# Fitting a helical minibinder to a Bacteroidota histidine kinase domain

A binder at this site must cover a patch of leucine, methionine and aromatic side chains while accommodating the charged groups around it. The target was a Bacteroidota protein containing a signal transduction histidine kinase internal region domain, and the binder was an 88-residue minibinder. All structures and outcomes were computed, with nothing measured in the laboratory.

Target sequence: MKLSNLMRQFTDDTSVEFVPLDEELHFIRDYVELQQLRLSEKTTINCNLTESEKPLRIAPRLLIPFIDNAFKYGVSNRTVSSIDIDLHVEGNTLHFSVRNAIHANNAERQASSGVGLENVKRRLELLYEGRHTLTQEQTDAHYHLKLTLTLTP

Starting binder sequence: MSEEELKIINAILRMVKRRNPRLYELFAKVLEYVEEEGLSEKEVERIAMELVRYVRERVSSGGGGFSYYDLFYAMMFRYYLVDYFENQ

Predicted structure:
Amino acid sequence: MKLSNLMRQFTDDTSVEFVPLDEELHFIRDYVELQQLRLSEKTTINCNLTESEKPLRIAPRLLIPFIDNAFKYGVSNRTVSSIDIDLHVEGNTLHFSVRNAIHANNAERQASSGVGLENVKRRLELLYEGRHTLTQEQTDAHYHLKLTLTLTP
Amino acid sequence: MSEEELKIINAILRMVKRRNPRLYELFAKVLEYVEEEGLSEKEVERIAMELVRYVRERVSSGGGGFSYYDLFYAMMFRYYLVDYFENQ
């Protein structure tokens, strides 16, 4: 069973609206570490999460689907590749990005994927209407997702 | 125990030890017991499910010492512990 399947089971078993941001960031670091244990040496993970001094709160597991998308499409056993995950907070605004290498036969699929991202996009509209931006950009070499969220204490 | 499952179990233990020493102690005791007693897969599954239930109750009640994510760590621990015995 893949780690993402356990995440879906966890989501089905729990109902929590918001958690402390620092708990979400610690969880993301752990989740990325577990994903790395299953990768070949050809994929490099750069995860830079900057904690906030403020006691901000976030909807739990909101960012994990975007990270899962990068692992799904950005891993290659044949070529050197990278996944870059970056997060910082300015004021009450969280800036999050994920970049992964593009493998030619996956390009259209990643930009238009997939059941997991539809659920998180719905959650963004329900919980952060008017308080988020989400963009997906694609070059010949990289897929880049950018998200901003205005958080509250 | 297969090397892949053990590697993941040890990573989970390391993560939990940093975040919640009480939960770490429960996981460590369960792992030690399962390894020492030569339990069947069915017995391992039962013990692991009891651990998950224990954690779920503490998270749901808001009782001290368990955070929202501790349930996920318990679910991962159960899965990989049972998977270890399936691959014996």
């Amino acid at each position: 069973m893949k780690l993402s399947n356990l995440m879906r089971q966890f989501t089905d078993d729990t109902s929590v609206e918001f958690v402390p941001l620092d708990e979400e960031l610690h969880f993301i670091r752990d989740y990325v570490e577990l994903q790395q244990l299953r990768l070949s040496e050809k994929t490099t993970i750069n995860c830079n999460l900057t904690e906030s001094e403020k006691p901000l709160r976030i909807a739990p597991r909101l960012l994990i689907p975007f990270i899962d998308n990068a692992f799904k499409y950005g891993v290659s056993n044949r070529t050197v590749s990278s996944i870059d995950i970056d997060l910082h907070v300015e004021g009450n605004t969280l800036h999050f990005s994920v970049r992964n290498a593009i493998h030619a036969n996956n390009a259209e699929r990643q930009a238009s994927s997939g059941v997991g991202l539809e659920n998180v996009k719905r959650r963004l509209e329900l919980l952060y209407e008017g308080r988020h931006t989400l963009t997906q950009e694609q070059t010949d070499a990289h897929y880049h997702l950018k998200l901003t969220l205005t958080l509250t204490p | 125990m297969s090397e892949e499952e053990l590697k993941i179990i040890n990573a989970i233990l390391r993560m939990v030890k940093r975040r919640n020493p009480r939960l770490y102690e429960l996981f460590a005791k369960v792992l030690e017991y399962v390894e020492e007693e030569g339990l069947s897969e069915k017995e391992v599954e039962r013990i692991a499910m009891e651990l998950v239930r224990y954690v779920r109750e503490r998270v749901s009640s808001g009782g001290g010492g368990f955070s929202y994510y501790d349930l996920f760590y318990a679910m991962m621990f159960r899965y990989y512990l049972v998977d270890y015995f399936e691959n014996q």

Substitutions always refer to the binder, and each variant was built on the running best, initially the starting design.

## Tyr69Phe

Binder Tyr69, in helix 4, lay against target Phe10, Glu23 and Phe27 and hydrogen-bonded to Glu24. The variant was predicted to be worse than the starting design. Phenylalanine contacted target Val19, Glu23 and Phe27 but lacked the hydrogen bond, suggesting that the hydroxyl mattered.

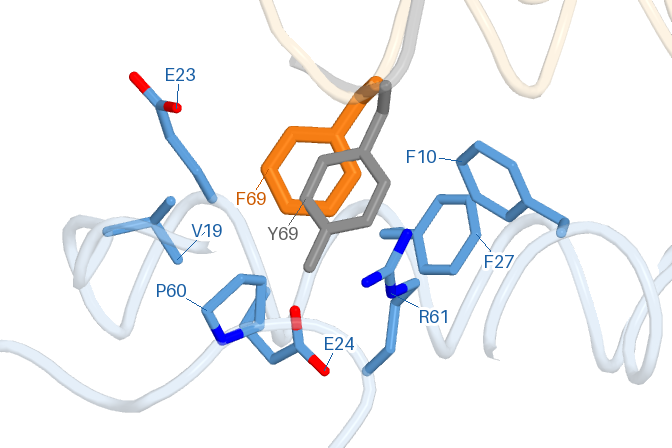
Tyr69Phe near target Glu23, Glu24 and Phe27, with the old side chain gray, the new one orange and target residues blue. Here and below, any dashes link polar atoms that lie close in one sampled model; a bond that most other predictions lack is treated as absent in the text.

## Met75Ile

Binder Met75, in helix 4, touched target Gln9 and Phe10. Predicted affinity rose, and the variant became the running best. Isoleucine retained target Phe10, while binder Ser67 and Tyr69 gained hydrogen bonds to target Glu23 and the Arg61 backbone, respectively. The shorter, branched side chain may have seated the helix better.

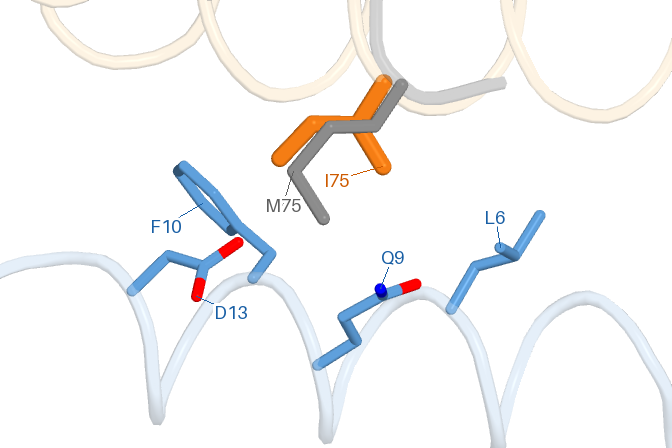
Met75Ile near target Gln9 and Phe10.

## Ile12Leu + Met49Leu

Binder Ile12 (helix 1) and Met49 (helix 3) had no persistent target contacts. Following the substitutions, the modelled complex was less stable. Binder Leu12 reached target Leu34 and binder Leu49 remained unengaged, but the newly acquired hydrogen bonds disappeared, possibly outweighing the added packing.

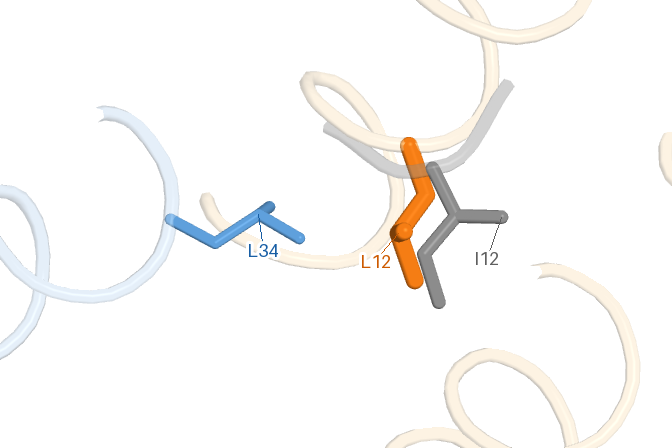
Ile12Leu near target Leu34.

## Leu71Val + Phe72Met

In binder helix 4, both original residues touched target Phe10, and position 72 also met target Leu6, Met7 and Phe27. Predicted binding was enhanced, and both substitutions were kept. The binder shifted: valine grazed target Thr11, methionine contacted Met7, Phe27 and Arg61, and helix 1 gained packing against target Leu34, Leu37 and Arg38. Reduced bulk may have allowed this fit, although neither substitution was tested alone.

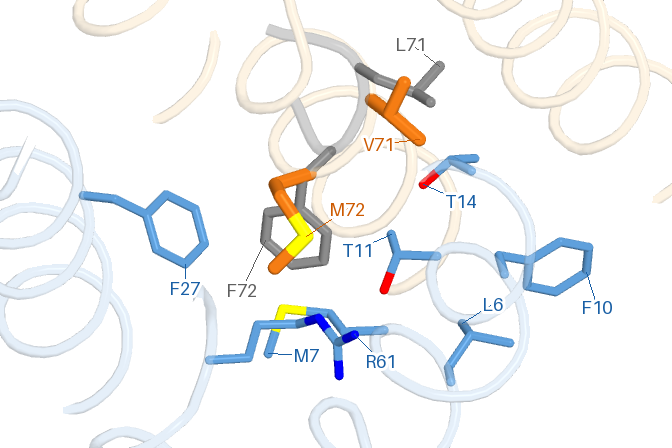
Leu71Val + Phe72Met near target Met7, Phe10, Phe27 and Arg61.

## Tyr69Asn + Met72Tyr

Binder Tyr69 hydrogen-bonded to target Glu24 amid Val19, Glu23 and Phe27, while binder Met72 met target Met7, Phe27 and Arg61. Introducing the pair loosened predicted binding. Asparagine only hydrogen-bonded to the target Glu23 backbone. The new tyrosine reached target Phe10 and bonded to Thr11, apparently without compensating.

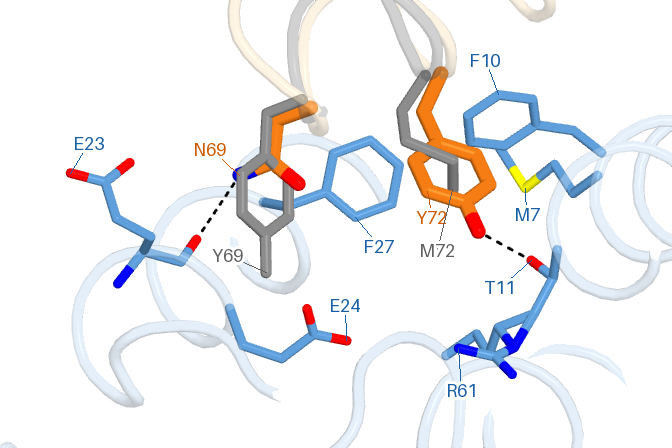
Tyr69Asn + Met72Tyr near target Thr11, Glu23, Glu24 and Phe27.

## Met15Val + Arg78Asn

Binder Met15 (helix 1) spanned target Asp30, Glu33 and Leu34, whereas binder Arg78 (helix 4) only brushed target Leu6. The prediction was worse than for the running best. Asparagine remained marginal and valine retained only target Asp30, so lost reach at position 15 was a plausible cause.

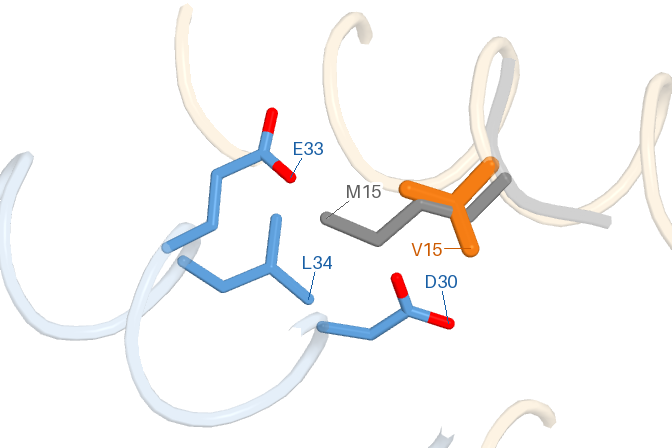
Met15Val near target Asp30, Glu33 and Leu34.

## Lys7Glu + Arg18His

In helix 1, binder Lys7 and Arg18 made glancing contact with target Leu37 and Asp30, respectively. Predicted affinity was similar, and the running best stood. Glutamate rested against target Leu37 and histidine had no lasting partner, consistent with both positions being peripheral.

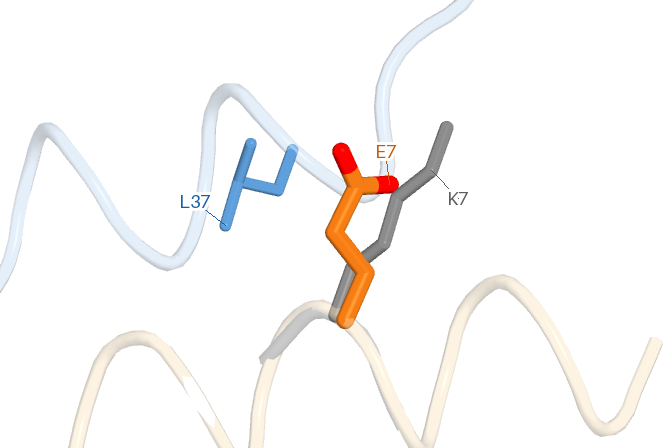
Lys7Glu near target Leu37.

## Arg56Lys + Met76Leu + Arg78Ala

Binder Arg56 (helix 3) lay against target Phe10 and hydrogen-bonded to its backbone. In helix 4, binder Met76 contacted target Leu3, Phe27 and Leu34, and binder Arg78 grazed target Leu6. The modelled complex became more stable, and all three substitutions were carried forward.

Lysine preserved the arginine's interactions, alanine made no sustained contact, and leucine exchanged target Leu34 for Tyr31. Binder Met49 also reached target Leu6. Better hydrophobic fit may explain the gain, but the individual contributions were not separated.

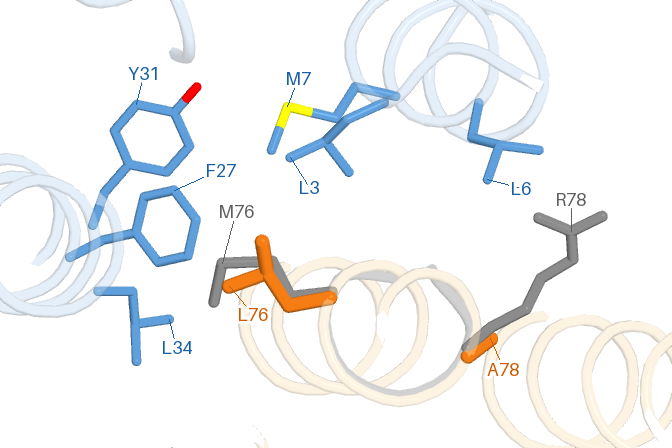
Met76Leu + Arg78Ala near target Leu3, Leu6, Phe27 and Tyr31.

## Glu32Arg + Tyr68Glu

Binder Glu32 (helix 2) was outside the interface, and binder Tyr68 (helix 4) touched target Thr11, Val16 and Pro60. Predicted binding was preserved, and the variant was not adopted. Arginine stayed unengaged. Glutamate kept target Pro60 and formed a salt bridge with Arg61, perhaps offsetting the lost ring packing.

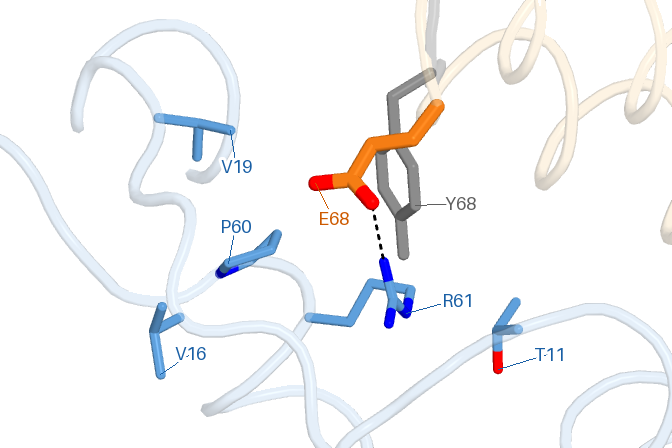
Tyr68Glu near target Pro60 and Arg61.

## Ile12Leu + Met49Leu on the later background

By now, binder Ile12 touched target Leu34, and binder Met49 touched target Met1, Leu6 and Phe10. Predicted binding held steady, leaving the running best unchanged. The leucines retained all these partners except Leu6. The earlier penalty for this pair thus appeared to depend on the surrounding sequence and pose.

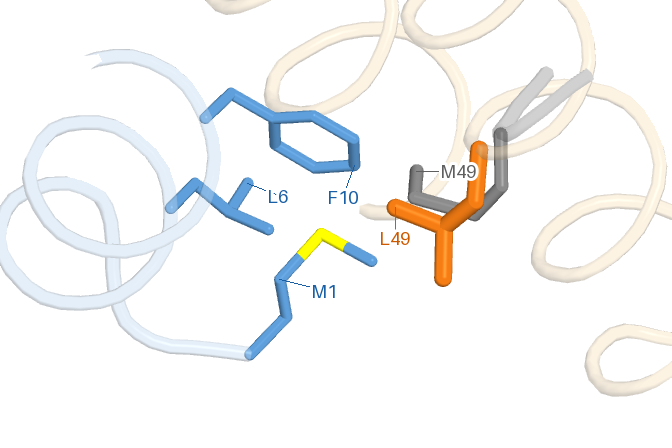
Met49Leu near target Met1, Leu6 and Phe10.

## Met72Trp + Ile75Phe

Binder Met72 contacted target Met7, Phe27 and Arg61, and binder Ile75 sat against target Leu6, Met7 and Phe10. The variant was predicted to be far worse. Tryptophan exchanged target Met7 for Thr11, phenylalanine found no stable contact, and binder helix 3 lost interactions with target Phe10. Together, the rings were probably too bulky.

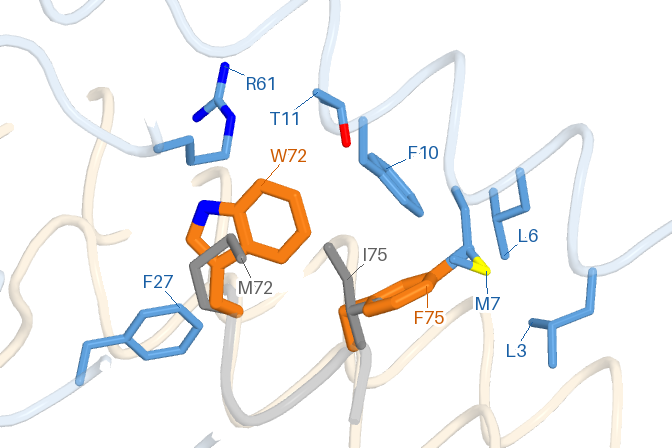
Met72Trp + Ile75Phe near target Leu6, Met7, Phe10 and Phe27.

## Ile12Leu + Ser40Thr

Binder Ile12 touched target Leu34, while binder Ser40 occupied a loop outside the interface. Computed affinity was similar, and neither substitution was kept. Leucine maintained the contact and threonine added none, as might be expected of conservative changes.

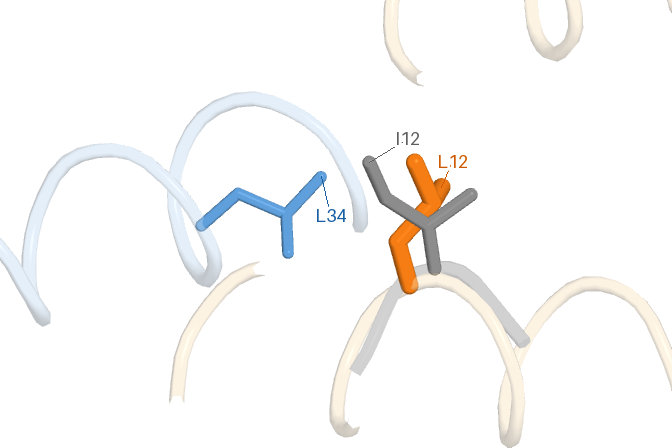
Ile12Leu near target Leu34.

## Glu5Asp + Met15Ile + Ile75Trp

Binder Glu5 (helix 1) had no regular partner, binder Met15 spanned target Asp30, Glu33 and Leu34, and binder Ile75 met target Leu6, Met7 and Phe10. The modelled complex was far less stable. Aspartate stayed unengaged, and isoleucine lost target Glu33. Tryptophan traded target Met7 for Gln9 and hydrogen-bonded to Asp13, but binder Met49, Val52 and Lys56 lost interactions with target Phe10. The large ring may have displaced helix 3.

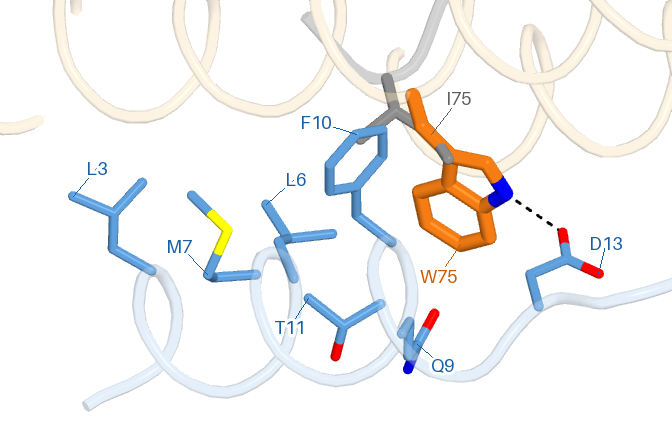
Ile75Trp near target Leu6, Gln9, Phe10 and Asp13.

## Tyr68His + Tyr79Lys + Tyr80Leu

Along helix 4, binder Tyr68 touched target Thr11, Val16 and Pro60, and binder Tyr79 covered target Met1, Lys2, Leu3 and Leu6. Binder Tyr80 hydrogen-bonded to target Gln35 and contacted Arg38. Predicted binding was greatly diminished.

On the target, histidine retained only Val16, lysine only Leu3, and leucine a faint contact with Arg38. Because position 68 had tolerated glutamate, losing the other two tyrosines was the likelier cause.

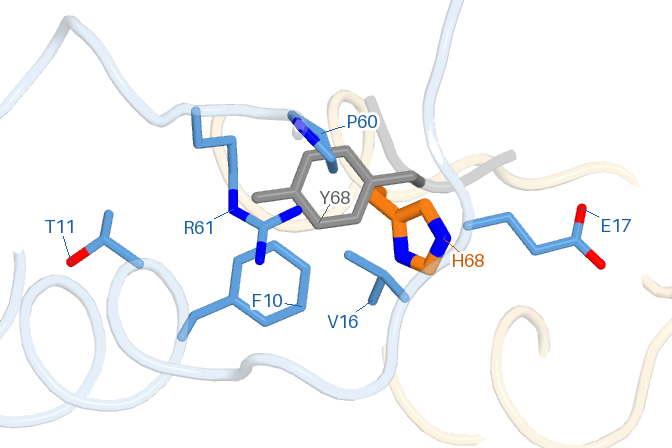
Tyr68His near target Thr11, Val16 and Pro60.

## Arg19Tyr + Val52Phe + Ser60Asn

Binder Arg19 (helix 1) formed a salt bridge with target Glu23. In helix 3, binder Val52 touched target Phe10, and binder Ser60 had no partner. Introducing the substitutions gave looser predicted binding. None of the new residues held a contact, so the missing salt bridge, disturbed packing around target Phe10, or both could have been responsible.

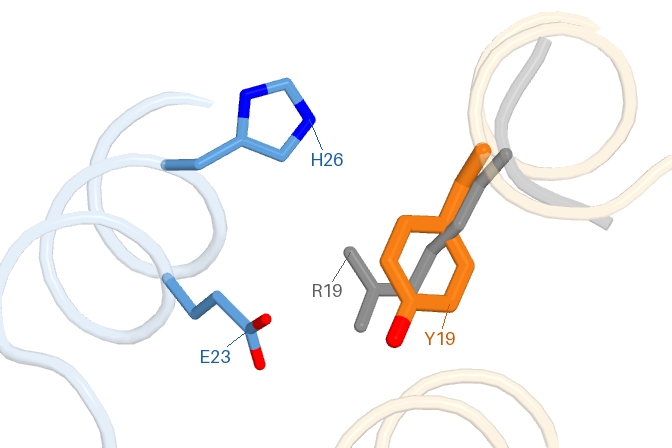
Arg19Tyr near target Glu23 and His26.

## Arg19Leu + Met72Phe

Binder Arg19 paired with target Glu23, and binder Met72 met target Met7, Phe27 and Arg61. The computed result was worse than the running best. Leucine touched target His26 instead, and phenylalanine exchanged target Met7 for Thr11. Either the lost charge pair or the rigid ring may have been costly.

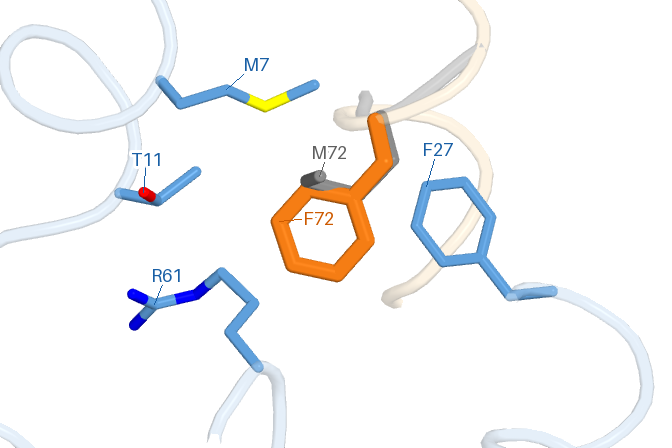
Met72Phe near target Met7, Thr11, Phe27 and Arg61.

## Glu41Ala + Lys42Glu + Tyr68Ile

Binder Glu41 and Lys42 (helix 3) lay outside the interface, while binder Tyr68 touched target Thr11, Val16 and Pro60. Predicted affinity was similar, and the running best stood. Positions 41 and 42 stayed unengaged, and isoleucine retained target Thr11 and Pro60, suggesting that a ring was unnecessary there.

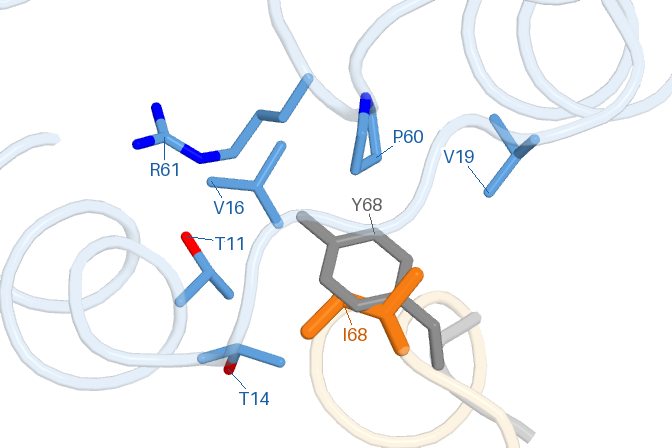
Tyr68Ile near target Thr11, Val16 and Pro60.

## Arg56Lys + Leu71Val + Phe72Met + Met75Ile + Met76Leu + Arg78Ala

The overall best design carried these six accumulated substitutions. It was predicted to be far better than the start, with a confidently modelled interface.

Final binder sequence: MSEEELKIINAILRMVKRRNPRLYELFAKVLEYVEEEGLSEKEVERIAMELVRYVKERVSSGGGGFSYYDVMYAILFAYYLVDYFENQ

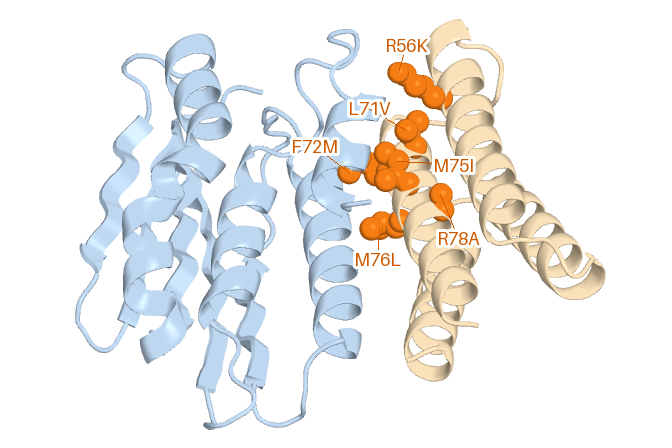
The final complex, with the target pale blue, the binder pale orange and side chains differing from the start shown as orange spheres.

## What the predictions favored

Binder helix 4 carried most of the interface. Against the hydrophobic patch of target Leu3, Leu6, Met7, Phe10, Phe27 and Tyr31, the predictions favored medium-sized, nonaromatic side chains: binder Met72, Ile75 and Leu76. Of these, only Ile75 was tested alone. Helix 3 added packing around target Phe10 through binder Met49, Val52, Arg53 and Lys56.

At the polar rim, the predictions favored tyrosine at binder position 69, combining ring packing with a hydrogen bond to target Glu24. Binder Tyr73, never varied, bonded similarly to target Asp30. Combined substitutions also supported keeping the binder's Tyr79 and Tyr80, its long Met15, and its positive Arg19 opposite target Glu23. Binder position 68 accepted glutamate or isoleucine.

The predictions argued against aromatic bulk at binder positions 72 and 75, and against giving up the rim's hydrogen bonds to target Glu24 and Gln35 or its salt bridge with target Glu23.